# A nanobody against a Treponema pyrophosphokinase

The starting design is a 119-residue nanobody that sits mainly against loops of its target, 2-amino-4-hydroxy-6-hydroxymethyldihydropteridine pyrophosphokinase from Treponema. All structures and binding effects here are computed predictions, not experimental findings.

Target sequence: MTEMETVVLGLGSNRDSEDLTSMQILSGACRALSGFVNIRSWSGVYRTKAMYYENQNDFLNMVVCAETDLSPHRLLDKIHIVEARFGRDRTLEIRNGPRTLDIDIELFGFCRINEADLVVPHEKFGERAFVLKPLLDIFMECADVKEGGSSYLCGLPYDAAYVEKSLSLLAGQGIEKILDSADFRF

Starting design: EVQLVESGGGLVKPGGSLRLSCAASGFTDSGNVMAWFRQAPGKEREFVSKIESDGRTYYADSVKGRFTISRDNAKNSLYLQMNSLRAEDTAVYYCARIIRYPPPFEAIWGQGTLVTVSS

Predicted structure:
Amino acid sequence: MTEMETVVLGLGSNRDSEDLTSMQILSGACRALSGFVNIRSWSGVYRTKAMYYENQNDFLNMVVCAETDLSPHRLLDKIHIVEARFGRDRTLEIRNGPRTLDIDIELFGFCRINEADLVVPHEKFGERAFVLKPLLDIFMECADVKEGGSSYLCGLPYDAAYVEKSLSLLAGQGIEKILDSADFRF
Amino acid sequence: EVQLVESGGGLVKPGGSLRLSCAASGFTDSGNVMAWFRQAPGKEREFVSKIESDGRTYYADSVKGRFTISRDNAKNSLYLQMNSLRAEDTAVYYCARIIRYPPPFEAIWGQGTLVTVSS
């Protein structure tokens, strides 16, 4: 029997590439991820206001819940390949531009890792609304008796009540849902 | 401070039942989540069941319908009733307490109790 762990991945994009919008980058990233993890649920897409005056583009953020038989380190290696595919600035683009795609491992089952190159749960997991709100959407969706979904989510150390309470304690993080999960395609 | 001691493991035939117990000592908090995990020889530890502070229970697919988690708050004890046991249920079973504050979570593990399902 293959041992599967439930993982929560945070995806963000703050800049279009020459060929793809941030939304298309998120869609392409999910498609690439599906090649090595079993995506079970995904959130809608949220917009977060950029605070840096030079960069006028908002961040688009979403969360994916998946199952994997990869170790956390192997998962990270594959994530870096996906990020490079979509997020690497070419020398033909703005040379110092931000990455177009970030994928973070937010949770990996009940694993705790604190290494220079890998921290799980993500060091900022409970501190960012653009992770917690999309994750709460997934948990609330599964609490509405979504077949099979609640069983795999029980392999995580947190539930909807914890995430909702954590989110309620955050101040001043402006986010707005711009696309429902049902309308997100990959 | 918080200590977990499992008991109730042993040898049982396929189709049999066992009840595991986990005695917890120490304080409880608002994030009082208790869980059972298991580790078969040569395999990684895997989730079996958890009970949330509000009493909601969850089960891994491999045990759903056969195992029942329960808690007695007065005795500060966690239980796992295991019915219809199969050879693949053979493992060391661990009780765990999940502490969610401060973030990230912390897990406190018991030392485990061996369950062997064999003819």

Numbering is sequential along each chain and follows no antibody scheme. The binder's Phe37, Phe47, Ile98 and Phe105 gather around target Phe110. CDR2 lies against target Cys154, while CDR3 reaches target Arg112, Pro121 and the stretch from Pro157 to Tyr162.

## CDR3 and CDR2 along the target's loops

Round 1 makes R100G in CDR3, which is predicted to be detrimental to binding. Binder Arg100 forms a salt bridge with target Asp159, hydrogen-bonds to the Pro157 backbone and lies against Tyr158 and Tyr162. Glycine has no side chain for these jobs, and the variant cannot be placed reliably.

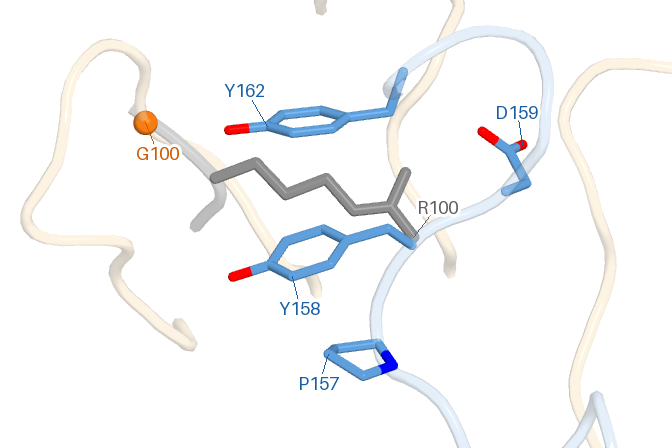
R100G near target Pro157, Tyr158, Asp159 and Tyr162, with the old side chain gray, the new residue orange and the target's residues blue. Dashes in these pictures mark polar contacts in a single prediction; the description keeps to bonds found in a majority of the models.

Given I98F in round 2, the binder is predicted to bind worse. Ile98 in CDR3 rests against target Phe110. The variant's position is uncertain, but a rigid ring may be too bulky among the aromatics already there.

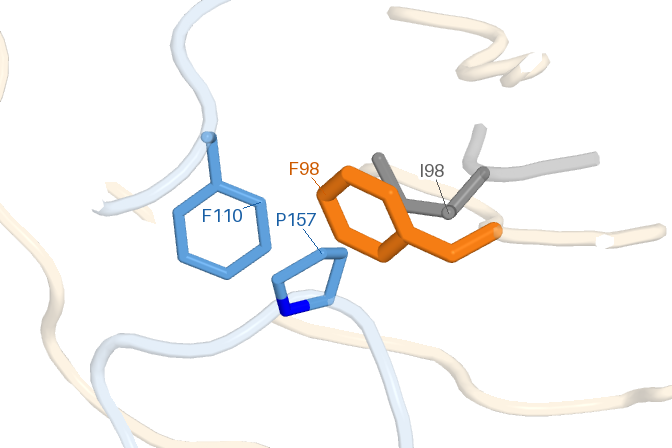
I98F beside target Phe110 and Pro157.

When Y58L is applied in round 3, binding is expected to weaken. Tyr58 in CDR2 leans on target Cys154. Leucine may be a poor substitute for that flat surface, though no dependable model of the complex shows this.

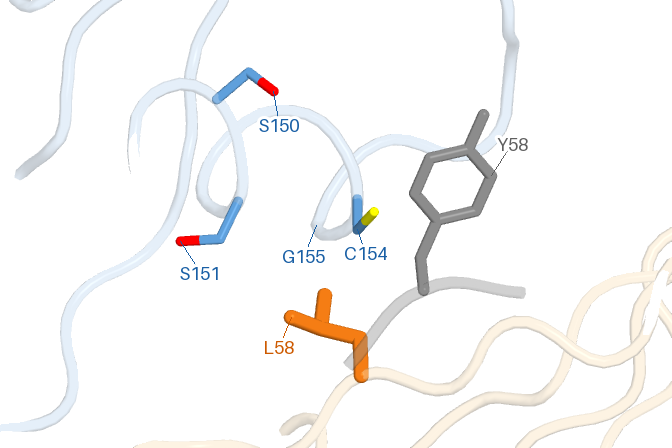
Y58L with target Ser150, Ser151, Cys154 and Gly155.

Carrying K50W and Y101M, the round 4 design is predicted to be a weaker binder than the baseline. Lys50 in CDR2 hydrogen-bonds to the backbone of target Cys154 and Leu156, and Tyr101 in CDR3 meets target Tyr162. The variant has no clear binding position, and neither replacement can be blamed alone. The start remains the baseline.

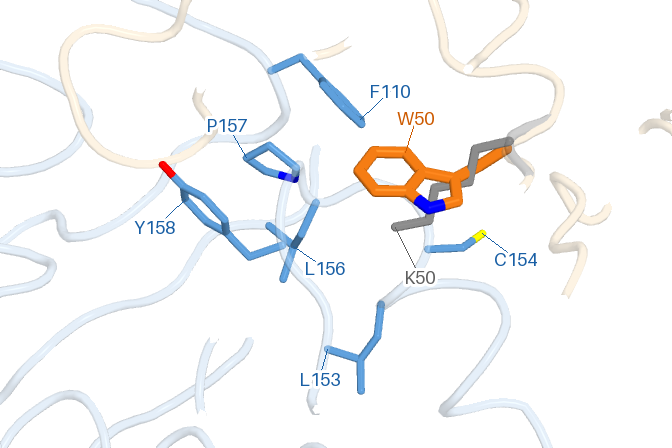
K50W, laid onto the earlier design's pose, near target Phe110, Cys154, Leu156 and Tyr158.

In round 5, A107I is predicted to be highly beneficial. Ala107 in CDR3 makes no lasting contact, whereas isoleucine reaches target Phe110. Covering more of that ring plausibly outweighs the loss of a backbone hydrogen bond from binder Glu44 to target Glu3. A107I joins the baseline.

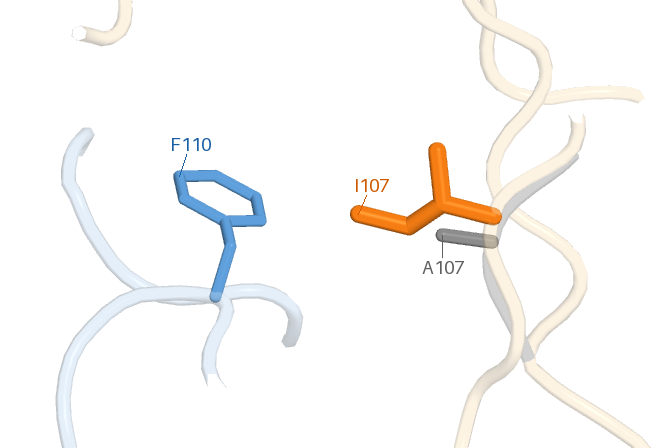
A107I beside target Phe110.

## CDR2 and the edge of the interface

With K50N, the round 6 binder is expected to bind far worse. In this baseline, binder Lys50 lies along target Cys154 and hydrogen-bonds to the Leu156 backbone. Asparagine can also donate hydrogen bonds, but it is uncharged and may be too short. The variant's placement is unresolved.

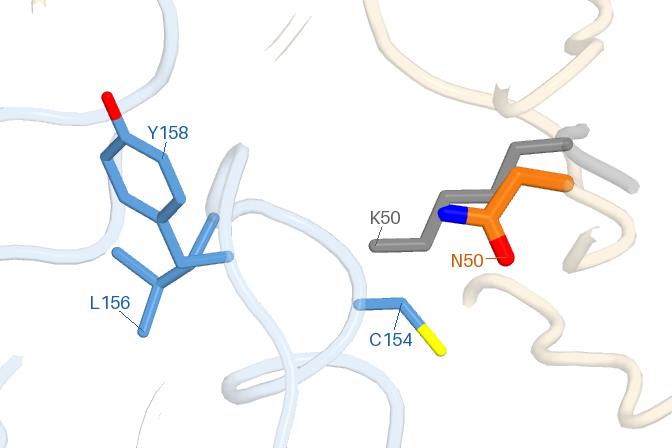
K50N with target Cys154, Leu156 and Tyr158.

Round 7 applies E52V in CDR2, and modelled binding weakens sharply. Binder Glu52 touches target Asp159 despite their like charges, while valine only grazes it. Binder Arg100 also loses its hydrogen bond to the target's Pro157 backbone. Glutamate may help position that arginine, so removing an apparent repulsion could cost more than it saves.

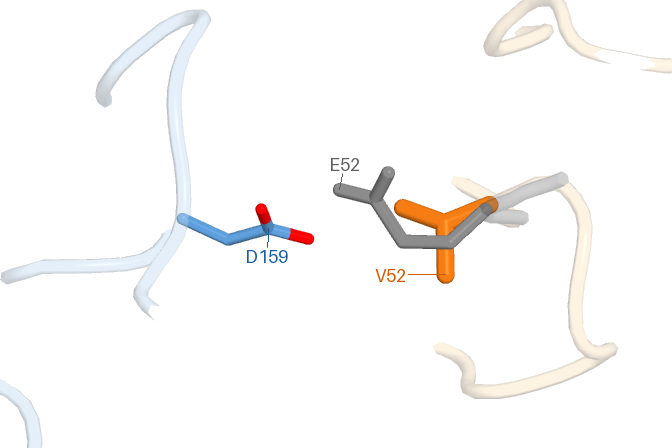
E52V beside target Asp159.

Carrying K50Y in round 8, the binder is predicted to be far weaker than the baseline. No reliable arrangement emerges to replace the lysine's contacts with target Cys154 and Leu156. Since both a small amide and a large ring fare badly, the site seems to prefer a slender chain with a positive tip that reaches backbone oxygens.

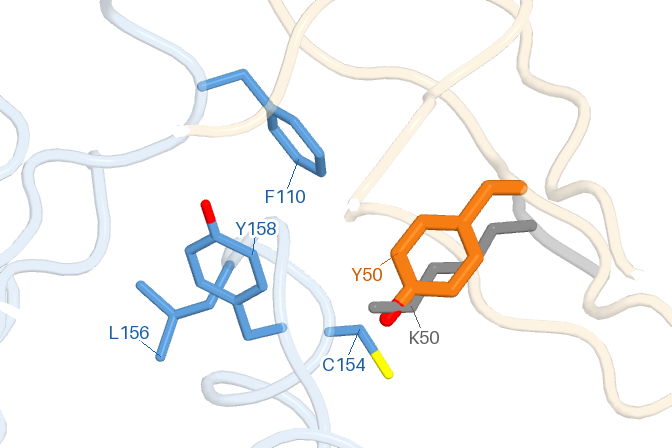
K50Y among target Phe110, Cys154, Leu156 and Tyr158.

Round 9 pairs D29I with R56S, and together they are computed to benefit binding. Position 29 in CDR1 has no stable contact before or after, and serine at 56 in CDR2 gives up a faint touch on target Gly148. Elsewhere, binder Glu106 gains a salt bridge with target Arg112. The replaced residues' own contacts do not explain the gain, and neither can take sole credit. Both enter the baseline.

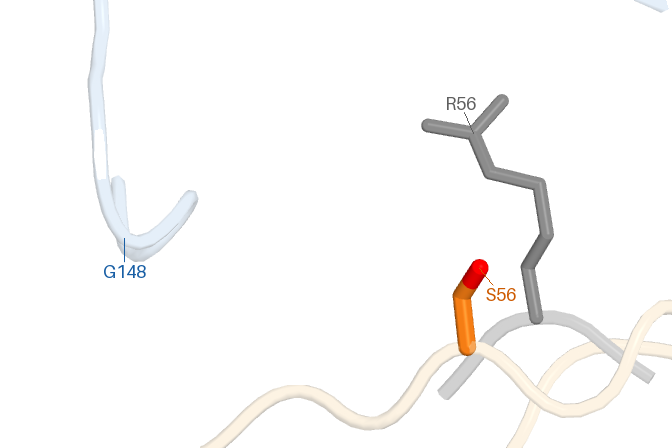
R56S near target Gly148.

## The CDR3 tip around target Tyr158

Given P103Y in round 10, the binder is expected to bind better. Its Pro103 only brushes target Tyr158 and Tyr162. Tyrosine settles against target Pro121, Phe125 and Tyr158 and hydrogen-bonds to the His122 backbone. A ring with a polar tip appears to suit this patch, even though the bridge from binder Glu106 to target Arg112 disappears. P103Y is carried forward.

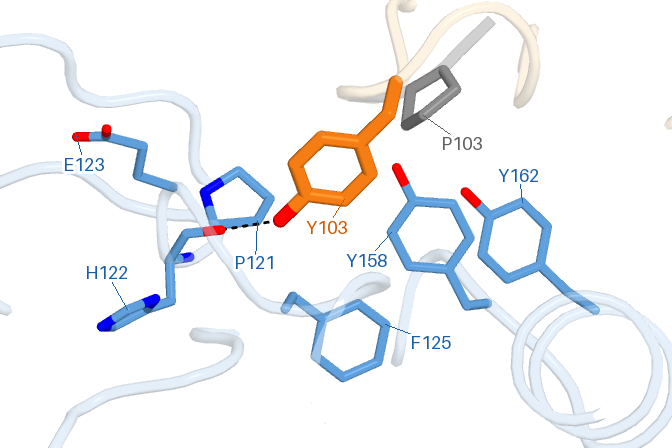
P103Y among target Pro121, His122, Phe125, Tyr158 and Tyr162.

When round 11 applies R100G and Y101E, predicted binding weakens greatly. Glycine loses the arginine's bonds to target Pro157 and Asp159 and hardly meets Tyr158 or Tyr162. Glutamate trades contact with target Tyr162 for a salt bridge to Lys165. Binder Lys50 also loses its hydrogen bond to target Cys154, and binder Pro104 leaves target Arg112. The new bridge apparently cannot compensate.

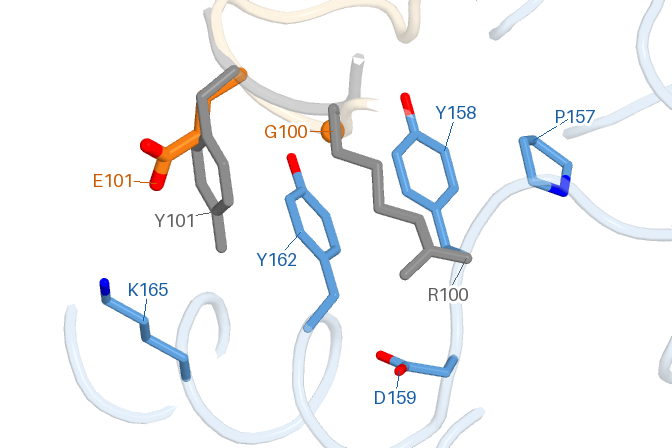
R100G and Y101E with target Pro157, Tyr158, Asp159, Tyr162 and Lys165.

Carrying R100G and Y103G, the round 12 design is modelled as a much weaker binder than the baseline. It lacks both the arginine that pairs with target Asp159 and the ring that meets target Pro121 and Phe125, and its position is uncertain. The glycines may also loosen CDR3, but this round cannot separate their effects.

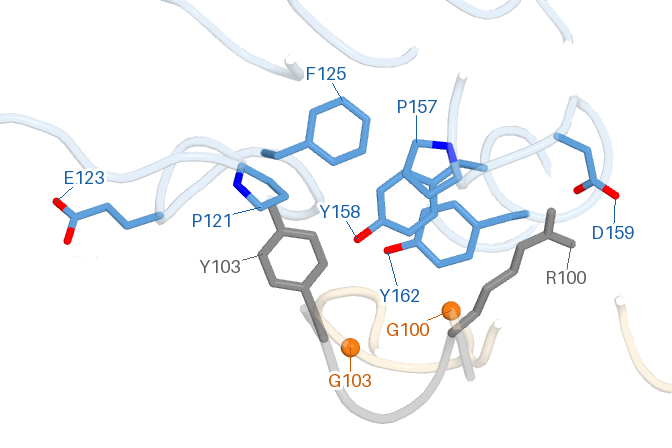
R100G and Y103G near target Pro121, Phe125, Tyr158 and Asp159.

In round 13, R100G alone is predicted to be severely detrimental. The links to target Asp159 and Pro157 vanish, leaving glancing contact with Tyr158 and Tyr162. Binder Lys64 gains contact with target Ser150, but losing the arginine is enough for a large setback even with binder Tyr103 present.

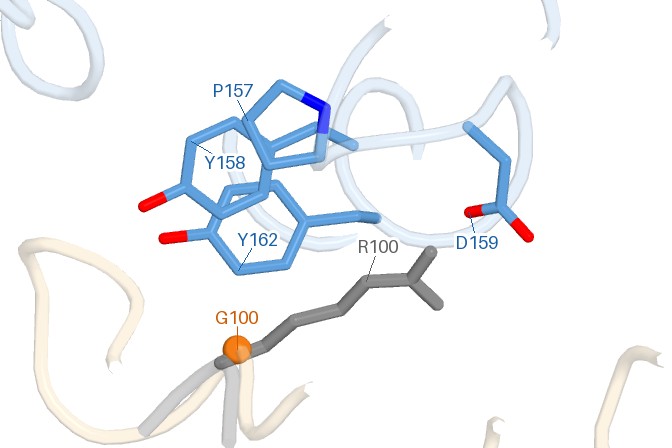
R100G with target Pro157, Tyr158, Asp159 and Tyr162.

With P104L in round 14, the binder is predicted to bind far worse. Proline touches target Arg112 and Pro121; leucine keeps Arg112 and adds a backbone hydrogen bond to target Tyr158. Binder Tyr101 gains backbone hydrogen bonds but stops resting on target Tyr162, and binder Tyr103 loses hold of target Pro121 and His122. Proline's rigidity probably keeps its neighbors in place.

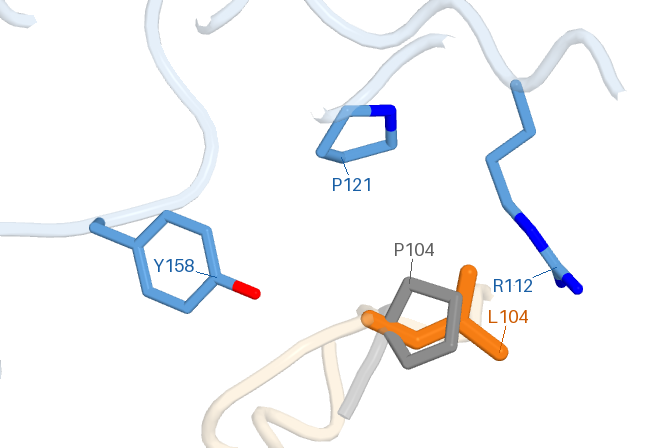
P104L beside target Arg112, Pro121 and Tyr158.

When Y103I is applied in round 15, binding is expected to weaken markedly. Isoleucine meets only target Tyr162, giving up Pro121, Phe125, Tyr158 and the hydrogen bond to His122. Hydrophobicity seems insufficient without tyrosine's reach and hydroxyl.

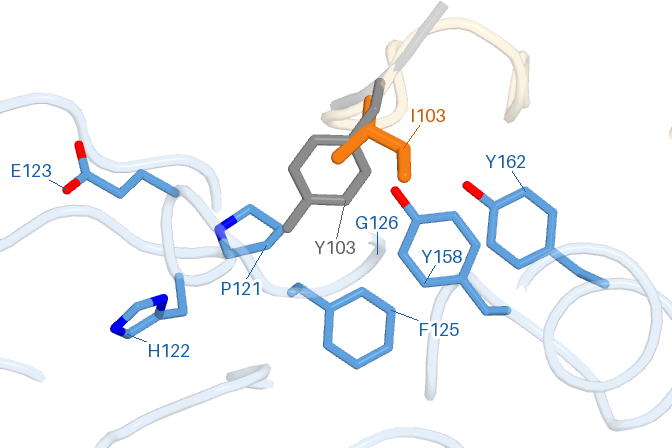
Y103I among target Pro121, His122, Phe125, Tyr158 and Tyr162.

Carrying F105M in round 16, the binder is predicted to be weaker than the baseline. Methionine retains contact with target Phe110, Arg112, Pro121, Pro157 and Tyr158, along with the backbone hydrogen bonds to Arg112 and Tyr158. The contacts therefore do not explain the decline, though a rigid ring may fill the space better than a flexible chain.

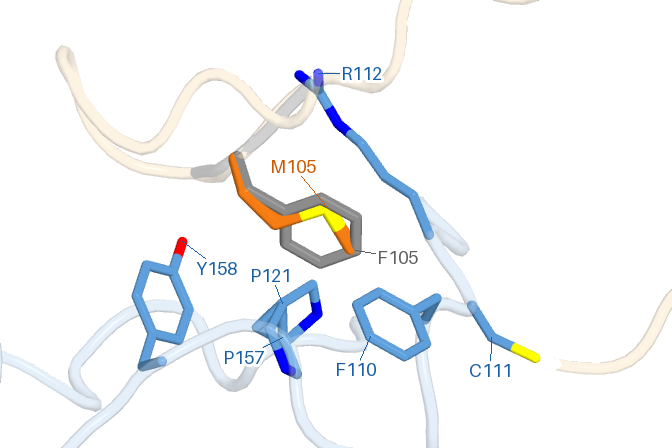
F105M among target Phe110, Arg112, Pro121, Pro157 and Tyr158.

## The whole interface

The best design is that of round 10, carrying D29I, R56S, P103Y and A107I. It is predicted to bind far better than the start, and its interface is modelled with confidence.

Final design: EVQLVESGGGLVKPGGSLRLSCAASGFTISGNVMAWFRQAPGKEREFVSKIESDGSTYYADSVKGRFTISRDNAKNSLYLQMNSLRAEDTAVYYCARIIRYPYPFEIIWGQGTLVTVSS

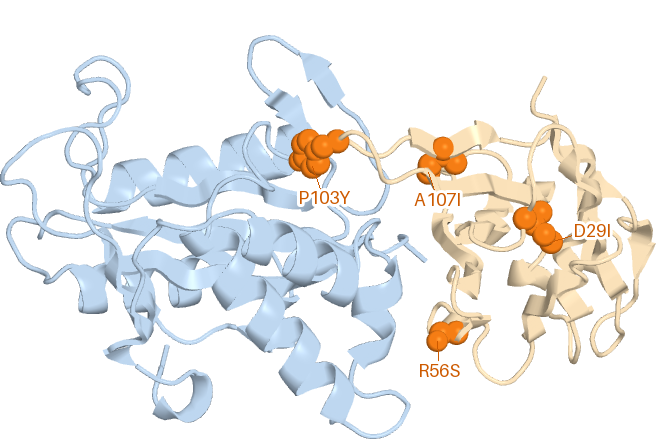
The final complex, with the target pale blue, the binder pale orange and side chains that differ from the start as orange spheres.

The predictions favor a hydrophobic enclosure for target Phe110, built from binder Ile98, Phe105 and Ile107 beside framework Phe37 and Phe47. At the CDR3 tip they favor arginine at 100 to pair with target Asp159, tyrosine at 103 to reach target Pro121, His122 and Phe125, and proline at 104, probably to shape the loop. In CDR2 they favor Lys50 for bonding to the target's backbone, an aromatic Tyr58 against target Cys154, and Glu52 despite the nearby like charge. Binder Ile29 and Ser56 are supported only as a pair.

They disfavor stripping the side chain from binder position 100, shortening or enlarging Lys50, putting a phenyl ring at 98, and exchanging the rings at 58, 103 or 105 for nonaromatic chains. Valine at 52 and leucine at 104 are also best avoided, since each disturbs modelled contacts that other binder residues make.